The surface covered by the binder lay on a pyridoxamine 5'-phosphate oxidase Alr4036 family FMN-binding domain-containing protein from Ignavibacteriota. It spanned helix, strand and loop, with hydrophobic side chains set among polar and charged ones. The binder was a nanobody, numbered here sequentially rather than by an antibody scheme. Binding was never measured; all structures and outcomes came from computational prediction.

Target sequence: MTLNVKKELEQNTLTLEKVLTSIWELISDGAVNSNKPFHTPVIGTVSNDSAKIRTVVLRKFDLEKLLLIFHADIRSNKIQELIENSNLSWLFYDPTERIQVRILSTAIILTEGELFETQWNSNQLMSRRCYTITEKPGTITKFPSSGIPNQFVERLITESESELGKNNFAVAASRIKSINWLFLKSNGNISAEFNFTENGIIQN

Starting nanobody: QVQLVESGGGLVQPGGRLRLSCAASGFTFKIAKMQWYRQSPGTERELVAAIIVINGKTDYGDSVKGRFTISRDNAKTTVYLEMNSLKPEDTATYYCSAKANWDEYWGRGTQVTVSS

Folding the sequences together gives this model.
Amino acid sequence: MTLNVKKELEQNTLTLEKVLTSIWELISDGAVNSNKPFHTPVIGTVSNDSAKIRTVVLRKFDLEKLLLIFHADIRSNKIQELIENSNLSWLFYDPTERIQVRILSTAIILTEGELFETQWNSNQLMSRRCYTITEKPGTITKFPSSGIPNQFVERLITESESELGKNNFAVAASRIKSINWLFLKSNGNISAEFNFTENGIIQN
Amino acid sequence: QVQLVESGGGLVQPGGRLRLSCAASGFTFKIAKMQWYRQSPGTERELVAAIIVINGKTDYGDSVKGRFTISRDNAKTTVYLEMNSLKPEDTATYYCSAKANWDEYWGRGTQVTVSS
Repeated sequence: MTLNVKKELEQNTLTLEKVLTSIWELISDGAVNSNKPFHTPVIGTVSNDSAKIRTVVLRKFDLEKLLLIFHADIRSNKIQELIENSNLSWLFYDPTERIQVRILSTAIILTEGELFETQWNSNQLMSRRCYTITEKPGTITKFPSSGIPNQFVERLITESESELGKNNFAVAASRIKSINWLFLKSNGNISAEFNFTENGIIQN
Repeated sequence: QVQLVESGGGLVQPGGRLRLSCAASGFTFKIAKMQWYRQSPGTERELVAAIIVINGKTDYGDSVKGRFTISRDNAKTTVYLEMNSLKPEDTATYYCSAKANWDEYWGRGTQVTVSS
């Protein structure tokens, strides 16, 4: 699993194939392991000529389809922005391995269908509670609050109660277009680029 | 699978009005960006109007601002273009489009002719 970039450079054995395999392994591991830095990437959306960024949880990576998946409230600004402009950038950084991965993608928003249902059903009941919020995300209030309905504050919700929030649940599925990989080192960074076309992968 | 069916085109005198409809199916309407484009022979397609279905946010081409209105009916999964104060320059084939499912989809178009 672990590519040692420093060792490979010292031995002159680093290849673009090894880099790409390492990228897939890091993303796959990040999707399932919450203590890994690739679990909580930054994403960028476009709104009226402005770049908007925030952290999301990487919920699934599908290597065969080149899909990166996160969950959000359909009422959130990031979902509204993606509906207007599907261009979505990802930034992953692992400070221990000194690896940065930037991904350009296009996203769709799912509110029904098989992938939507499997993603909803995979959520823990506690995670589903945030979708029960009566006001949309970012609503201005006089006091700090979670927005969670009063009957759900301070207790676990049942599966039946969690279904109240399903109407606000959205799955963002993004198809990878290109990847820029960067290994940070003091005497000059090492980089690679991968472009995904209908005719294959173009590597540099 | 994805279908966009335009209707409501026709011949109208200058200063007249028309209402175009675009019935949509085969994708989730509420999360779509719906658009009207137009094209005259020998020209490129021109954006006329757009609507973000979920929040109703609209945008218009400069040549139609104040004369055309885009709207939607969520229950019928239909988008409308109300065209007022029509000019001969508005003569074109009008196309409905949808951005959904990683792609942009197009209807077959409906002809609008403004002539005295």

In the starting model, the binder's CDR1 loop (Thr28, Lys30, Ile31, Lys33) lay against the target's Ile83, Glu84, Ile109, Thr111 and Glu112. CDR2 (Ile52, Ile54, Asn55, Lys57) met target Ile74, Gln80, Ile83 and Glu84, while Trp102 of CDR3 covered target Leu67, Thr106, Ile108, Ala173 and Arg175. All swaps were in the binder.

## Trial 1: positions 28, 32 and 54

Thr28Ile, Ala32Phe and Ile54Leu together ranked far worse than the start and left no reliable binding geometry. Isoleucine lacked the hydroxyl that Thr28 had offered the target's Glu112, and phenylalanine may have crowded target Ile83, which Ala32 had only grazed. Position 54, previously against target Ile74, stayed aliphatic.

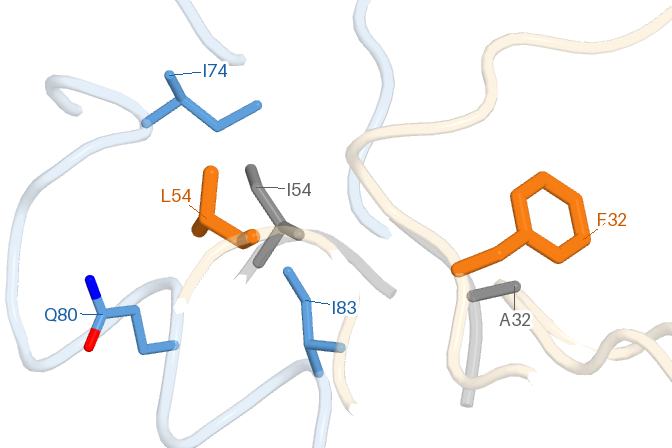
Ile54Leu and Ala32Phe near target Ile74, Gln80 and Ile83, with old side chains gray, new ones orange and target residues blue. Dashes in these pictures mark polar contacts in a single prediction; the text counts only contacts that most of the models share.

## Trial 2: positions 30, 31 and 54

Combining Lys30Thr, Ile31Phe and Ile54Leu gave a far poorer predicted binder, whose placement was uncertain. Threonine may have been too short to replace Lys30 against the target's Thr111, and a rigid ring may have fitted poorly where Ile31 had met target Ile83 and Ile109.

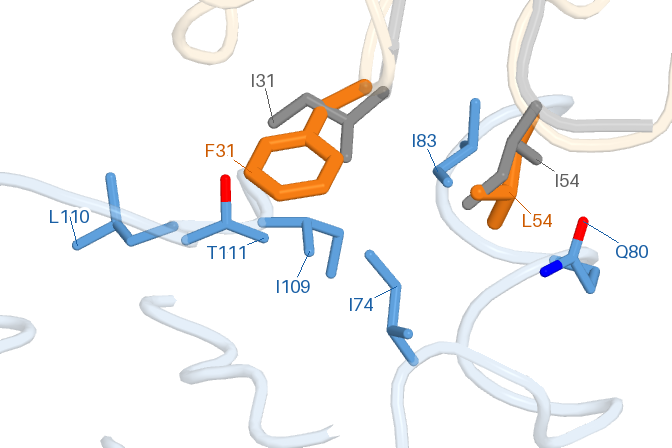
Ile31Phe and Ile54Leu, overlaid on the earlier pose, near target Ile74, Ile83 and Ile109.

## Trial 3: positions 32, 101 and 102

Ala32Gly, Asn101Asp and Trp102Ser were jointly predicted to be strongly deleterious, and no dependable complex emerged. Serine could hardly replace the broad indole of Trp102, which had also hydrogen-bonded to the target's Thr106 backbone. Aspartate added a charge where Asn101 had brushed the target's hydrophobic Ile108, and glycine may have loosened CDR1.

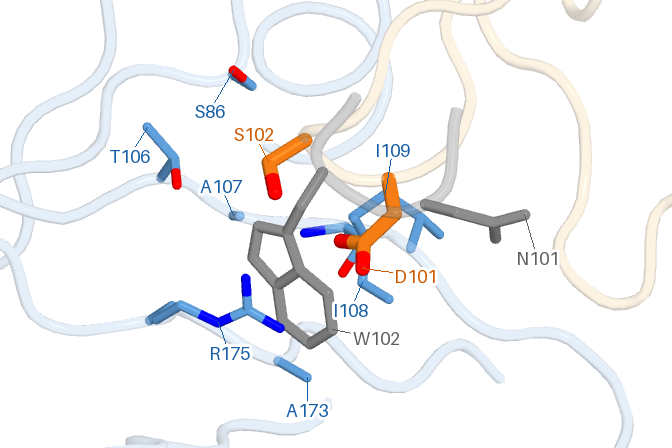
Trp102Ser and Asn101Asp, overlaid on the earlier pose, near target Thr106, Ile108 and Arg175.

## Trial 4: positions 30, 54 and 57

The variant carrying Lys30Phe, Ile54Val and Lys57Arg ranked worse. Arginine kept the charge behind Lys57's salt bridge to the target's Glu84 but changed its geometry, valine offered target Ile74 less surface, and phenylalanine replaced a flexible chain beside target Thr111. Without a trustworthy structure, these remained only possible causes.

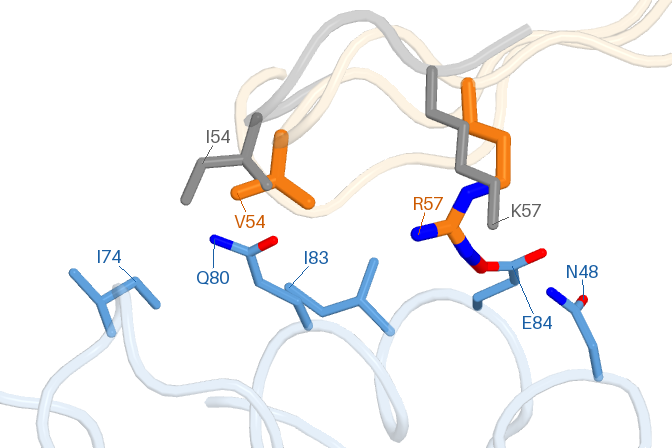
Ile54Val and Lys57Arg near target Asn48, Ile74 and Glu84.

## Trial 5: positions 32, 52 and 55

Ala32Gly with Ile52Phe and Asn55Leu was predicted to impair binding, and the nanobody could not be placed with confidence. Leucine could not reproduce Asn55's hydrogen bond to the target's Gln80. Phenylalanine may also have been too large for the space Ile52 had filled against target Ile83 and Glu84.

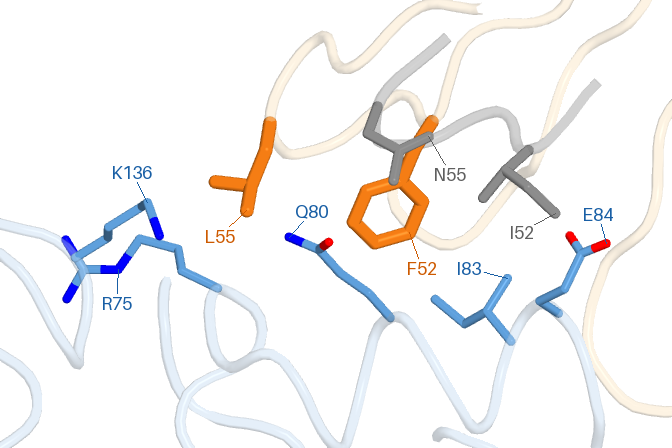
Ile52Phe and Asn55Leu near target Gln80, Ile83 and Glu84.

## Trial 6: positions 31, 32 and 102

Ile31Leu, Ala32Ile and Trp102Ala made a poorer predicted binder. Leu31 retained the packing on the target's Ile83 and Ile109 and added Thr111, but neither Ile32 nor Ala102 touched the target consistently, and Thr28 lost its bond to target Glu112. New packing of Lys30 on target Ile74 and Asn101 on target Ile108 apparently did not compensate.

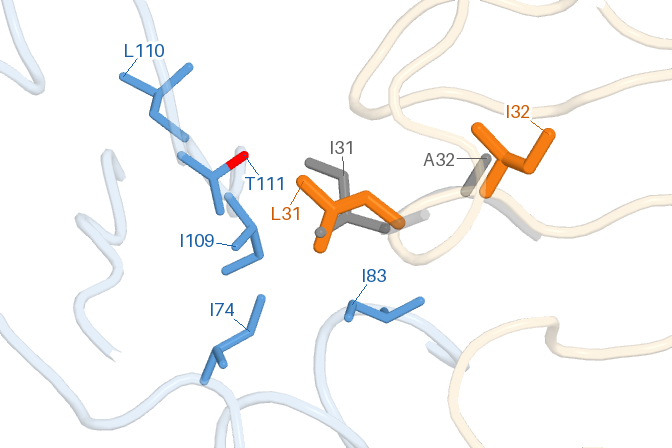
Ile31Leu and Ala32Ile near target Ile83, Ile109 and Thr111.

## Trial 7: positions 32, 52 and 54

With Ala32Leu, Ile52Val and Ile54Leu, the nanobody ranked far better and replaced the start as the best design so far. Leu32 took over from Ile31 in packing on the target's Ile83 and Ile109, a hydrophobic pair well suited to its branched tip. Val52 kept the contacts with target Ile83 and Glu84, while Leu54 reached beyond target Ile74 to Arg75 and Gln80.

Thr28 lost its bond to target Glu112, but Phe29 now rested on that residue, and Lys30 and Lys33 hydrogen-bonded to the target backbone at Asn167 and Ile83, respectively. Since Ile54Leu had also appeared in two unsuccessful trials, the gain could be credited only to the combination.

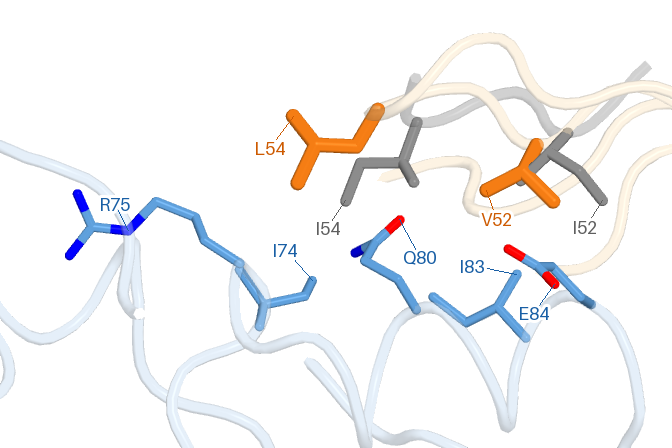
Ile54Leu and Ile52Val near target Ile74, Arg75, Gln80, Ile83 and Glu84.

## Trial 8: positions 30, 33 and 52

Lys30Arg, Lys33Leu and Val52Met ranked far worse than the trial 7 design and yielded no credible arrangement. Leucine removed the amine available to bond with the target's Ile83 and Glu84 backbone. Arginine and methionine, both longer than their predecessors, may have fitted poorly at target Asn167 and Ile83, respectively.

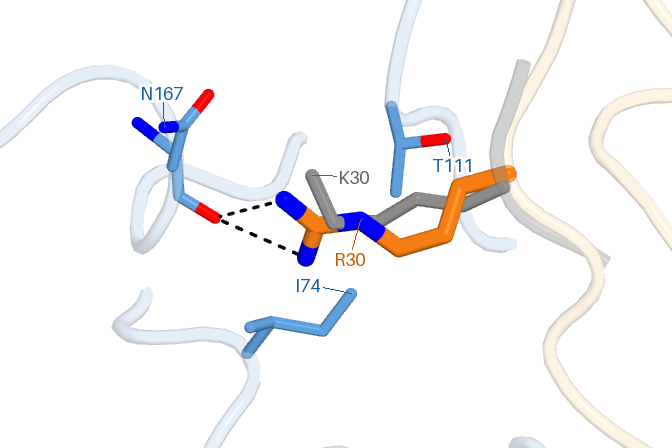
Lys30Arg near target Ile74, Thr111 and Asn167.

## Trial 9: positions 29, 32 and 54

Phe29Pro, Leu32Thr and Leu54Ile were predicted to impair binding severely, leaving the docking unresolved. Proline constrained the backbone beside the target's Glu112, and threonine offered less hydrophobic surface to target Ile83 and Ile109. Isoleucine restored the residue that had originally packed only on target Ile74.

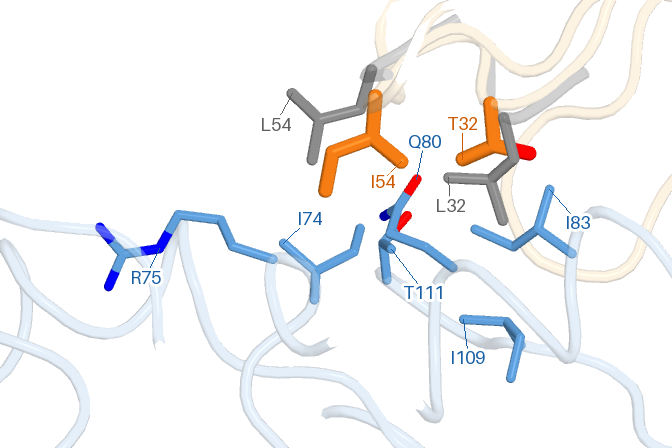
Leu54Ile and Leu32Thr, overlaid on the earlier pose, near target Ile74, Ile83 and Ile109.

## Trial 10: positions 30, 32 and 101

A far poorer predicted binder resulted from Lys30Phe, Leu32Pro and Asn101Ala. In the best design so far, Asn101 had hydrogen-bonded to the target's Thr111 and Glu112, and Lys30 to the backbone of target Asn167. Neither replacement side chain could form such bonds, and proline may have distorted CDR1, although the model was too uncertain to show this.

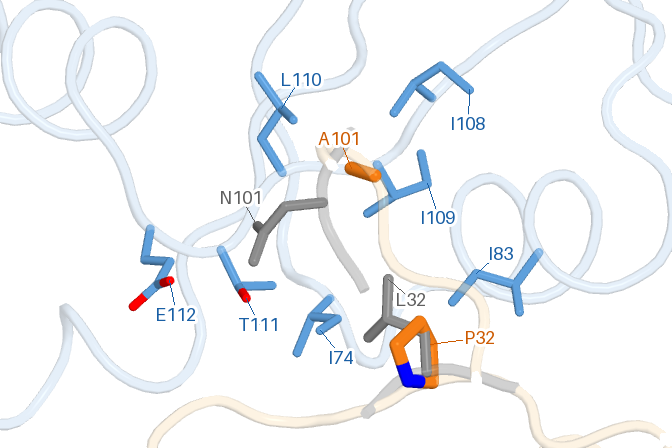
Asn101Ala and Leu32Pro, overlaid on the earlier pose, near target Ile83, Thr111 and Glu112.

## Trial 11: positions 29, 32 and 54

Phe29Leu, Leu32Ile and Leu54Val ranked far worse, with no well-defined complex. All three preserved hydrophobicity, which pointed to shape as the difficulty. Isoleucine and valine branch closer to the backbone than leucine and may have fitted less well against the target's Ile83 and Ile74, respectively.

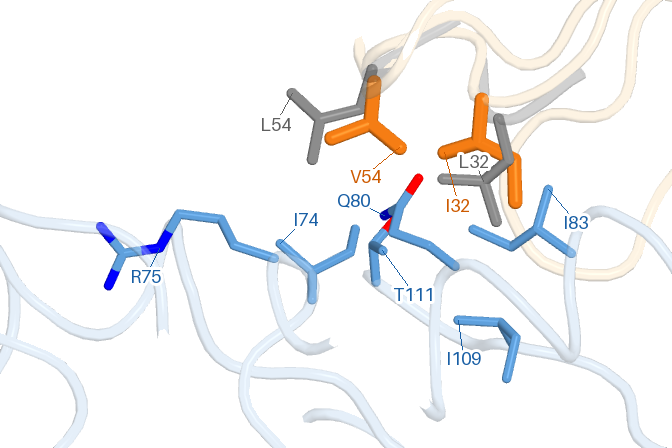
Leu32Ile and Leu54Val, overlaid on the earlier pose, near target Ile74, Ile83 and Ile109.

## Trial 12: positions 30, 32 and 54

Together, Lys30Arg, Leu32Arg and Leu54Met were predicted to be highly deleterious. The nanobody shifted: Arg30 made no lasting contact, Arg32 only skimmed the target's Ile83 and Ile109, and Met54 left its former partners for target Ile83. Trp102 gained target Leu67 and Arg175, but Phe29 lost its packing, and Lys33 and Asn101 each lost a bond to the target backbone. A charge facing two isoleucines plausibly contributed.

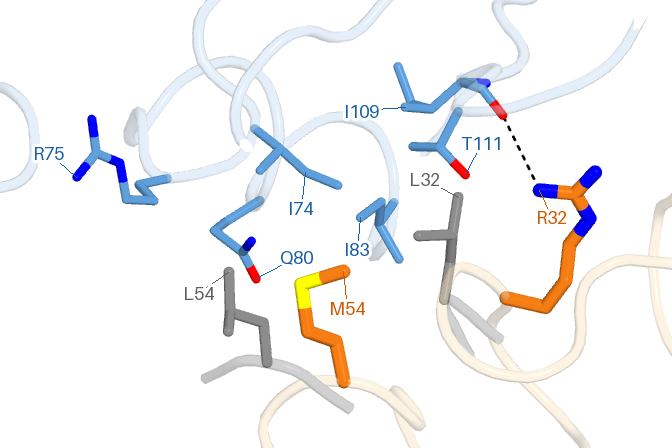
Leu54Met and Leu32Arg near target Ile74, Ile83 and Ile109.

## Trial 13: positions 30, 32 and 57

Lys30Phe and Leu32Pro, this time with Lys57Arg, again ranked far worse and gave no convincing placement. Lys57 had engaged both Asn48 and Glu84 of the target, which arginine might not have matched. Asn101 was intact here, so the two CDR1 swaps shared with trial 10 were the likelier, though unproven, cause.

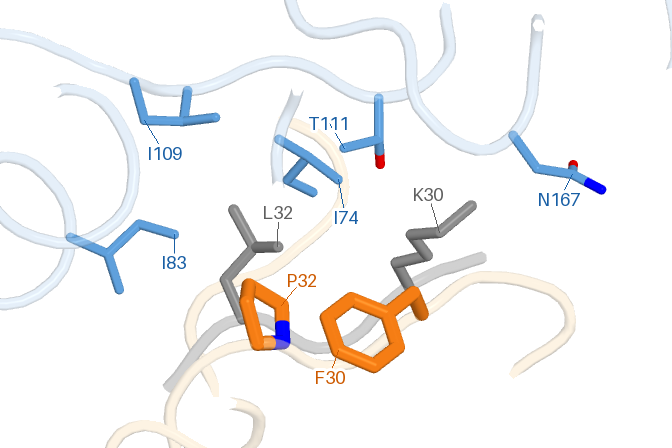
Lys30Phe and Leu32Pro, overlaid on the earlier pose, near target Ile83, Thr111 and Asn167.

## Trial 14: positions 29, 32 and 54

Predicted binding was greatly impaired by Phe29Val, Leu32Ser and Leu54Phe, and the binder's position was indeterminate. Small, polar serine probably left the target's Ile83 and Ile109 uncovered, while phenylalanine may have been too bulky beside target Ile74, Arg75 and Gln80.

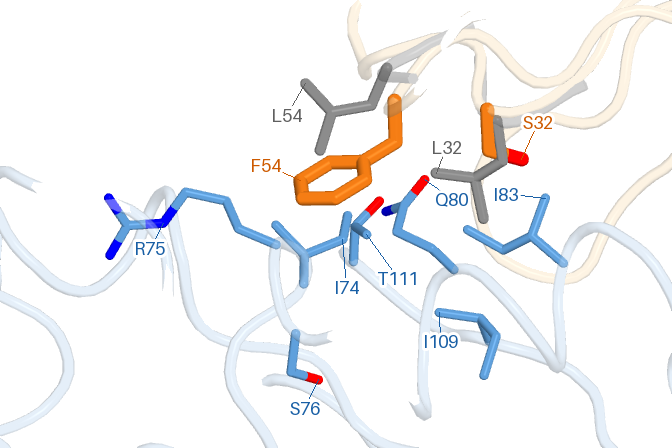
Leu54Phe and Leu32Ser, overlaid on the earlier pose, near target Ile74, Gln80 and Ile83.

## Trial 15: positions 28, 29 and 101

Thr28Ser, Phe29Gly and Asn101Ser were predicted to improve binding and were carried forward. Ser28 hydrogen-bonded to the target's Glu112, as did the backbone of Gly29, replacing the phenyl ring's packing with polar contacts suited to a carboxylate. Ser101 kept only the bond to the target's Thr111 backbone but added packing on target Leu110.

Lys30 gained packing on target Ile74 and Asn167 and a backbone bond to target Thr111, whereas Lys33 lost its bond to target Ile83. The smaller residues may have let the loops settle closer, but their contributions were not separated.

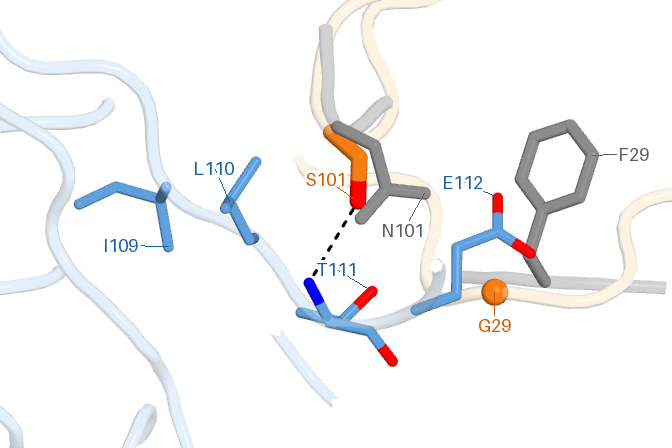
Asn101Ser and Phe29Gly near target Leu110, Thr111 and Glu112.

The trial 15 design was the best overall, ranking far better than the start with a confidently predicted interface. It carried Thr28Ser, Phe29Gly, Ala32Leu, Ile52Val, Ile54Leu and Asn101Ser.

Final nanobody: QVQLVESGGGLVQPGGRLRLSCAASGFSGKILKMQWYRQSPGTERELVAAIVVLNGKTDYGDSVKGRFTISRDNAKTTVYLEMNSLKPEDTATYYCSAKASWDEYWGRGTQVTVSS

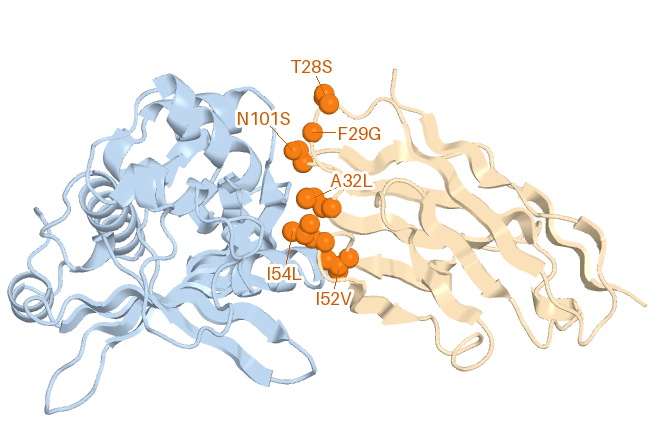
The final complex, with the target pale blue, the binder pale orange and side chains differing from the start as orange spheres.

Because swaps always came in threes, the preferences at individual positions were inferred. The predictions favored an aliphatic center: binder Leu32 on target Ile83 and Ile109, Val52 on target Ile83 and Glu84, and Leu54 on target Ile74, Arg75 and Gln80. Binder Trp102 added a broad aromatic face over target Ile108, Leu110 and Ala173.

Around this center, they favored small residues at binder positions 28, 29 and 101, able to hydrogen-bond to target Thr111 and Glu112 through side chain or backbone. They also favored lysines at binder position 30 for target Asn167, at 33 for the target's Glu84 backbone, and at 57 for target Asn48 and Glu84. The changes to avoid, judging from poorer-ranked combinations, were replacing these lysines (even with arginine at 30 or 57), shrinking Trp102, putting aromatic rings at 32, 52 or 54, and placing proline or a polar or charged residue at 32.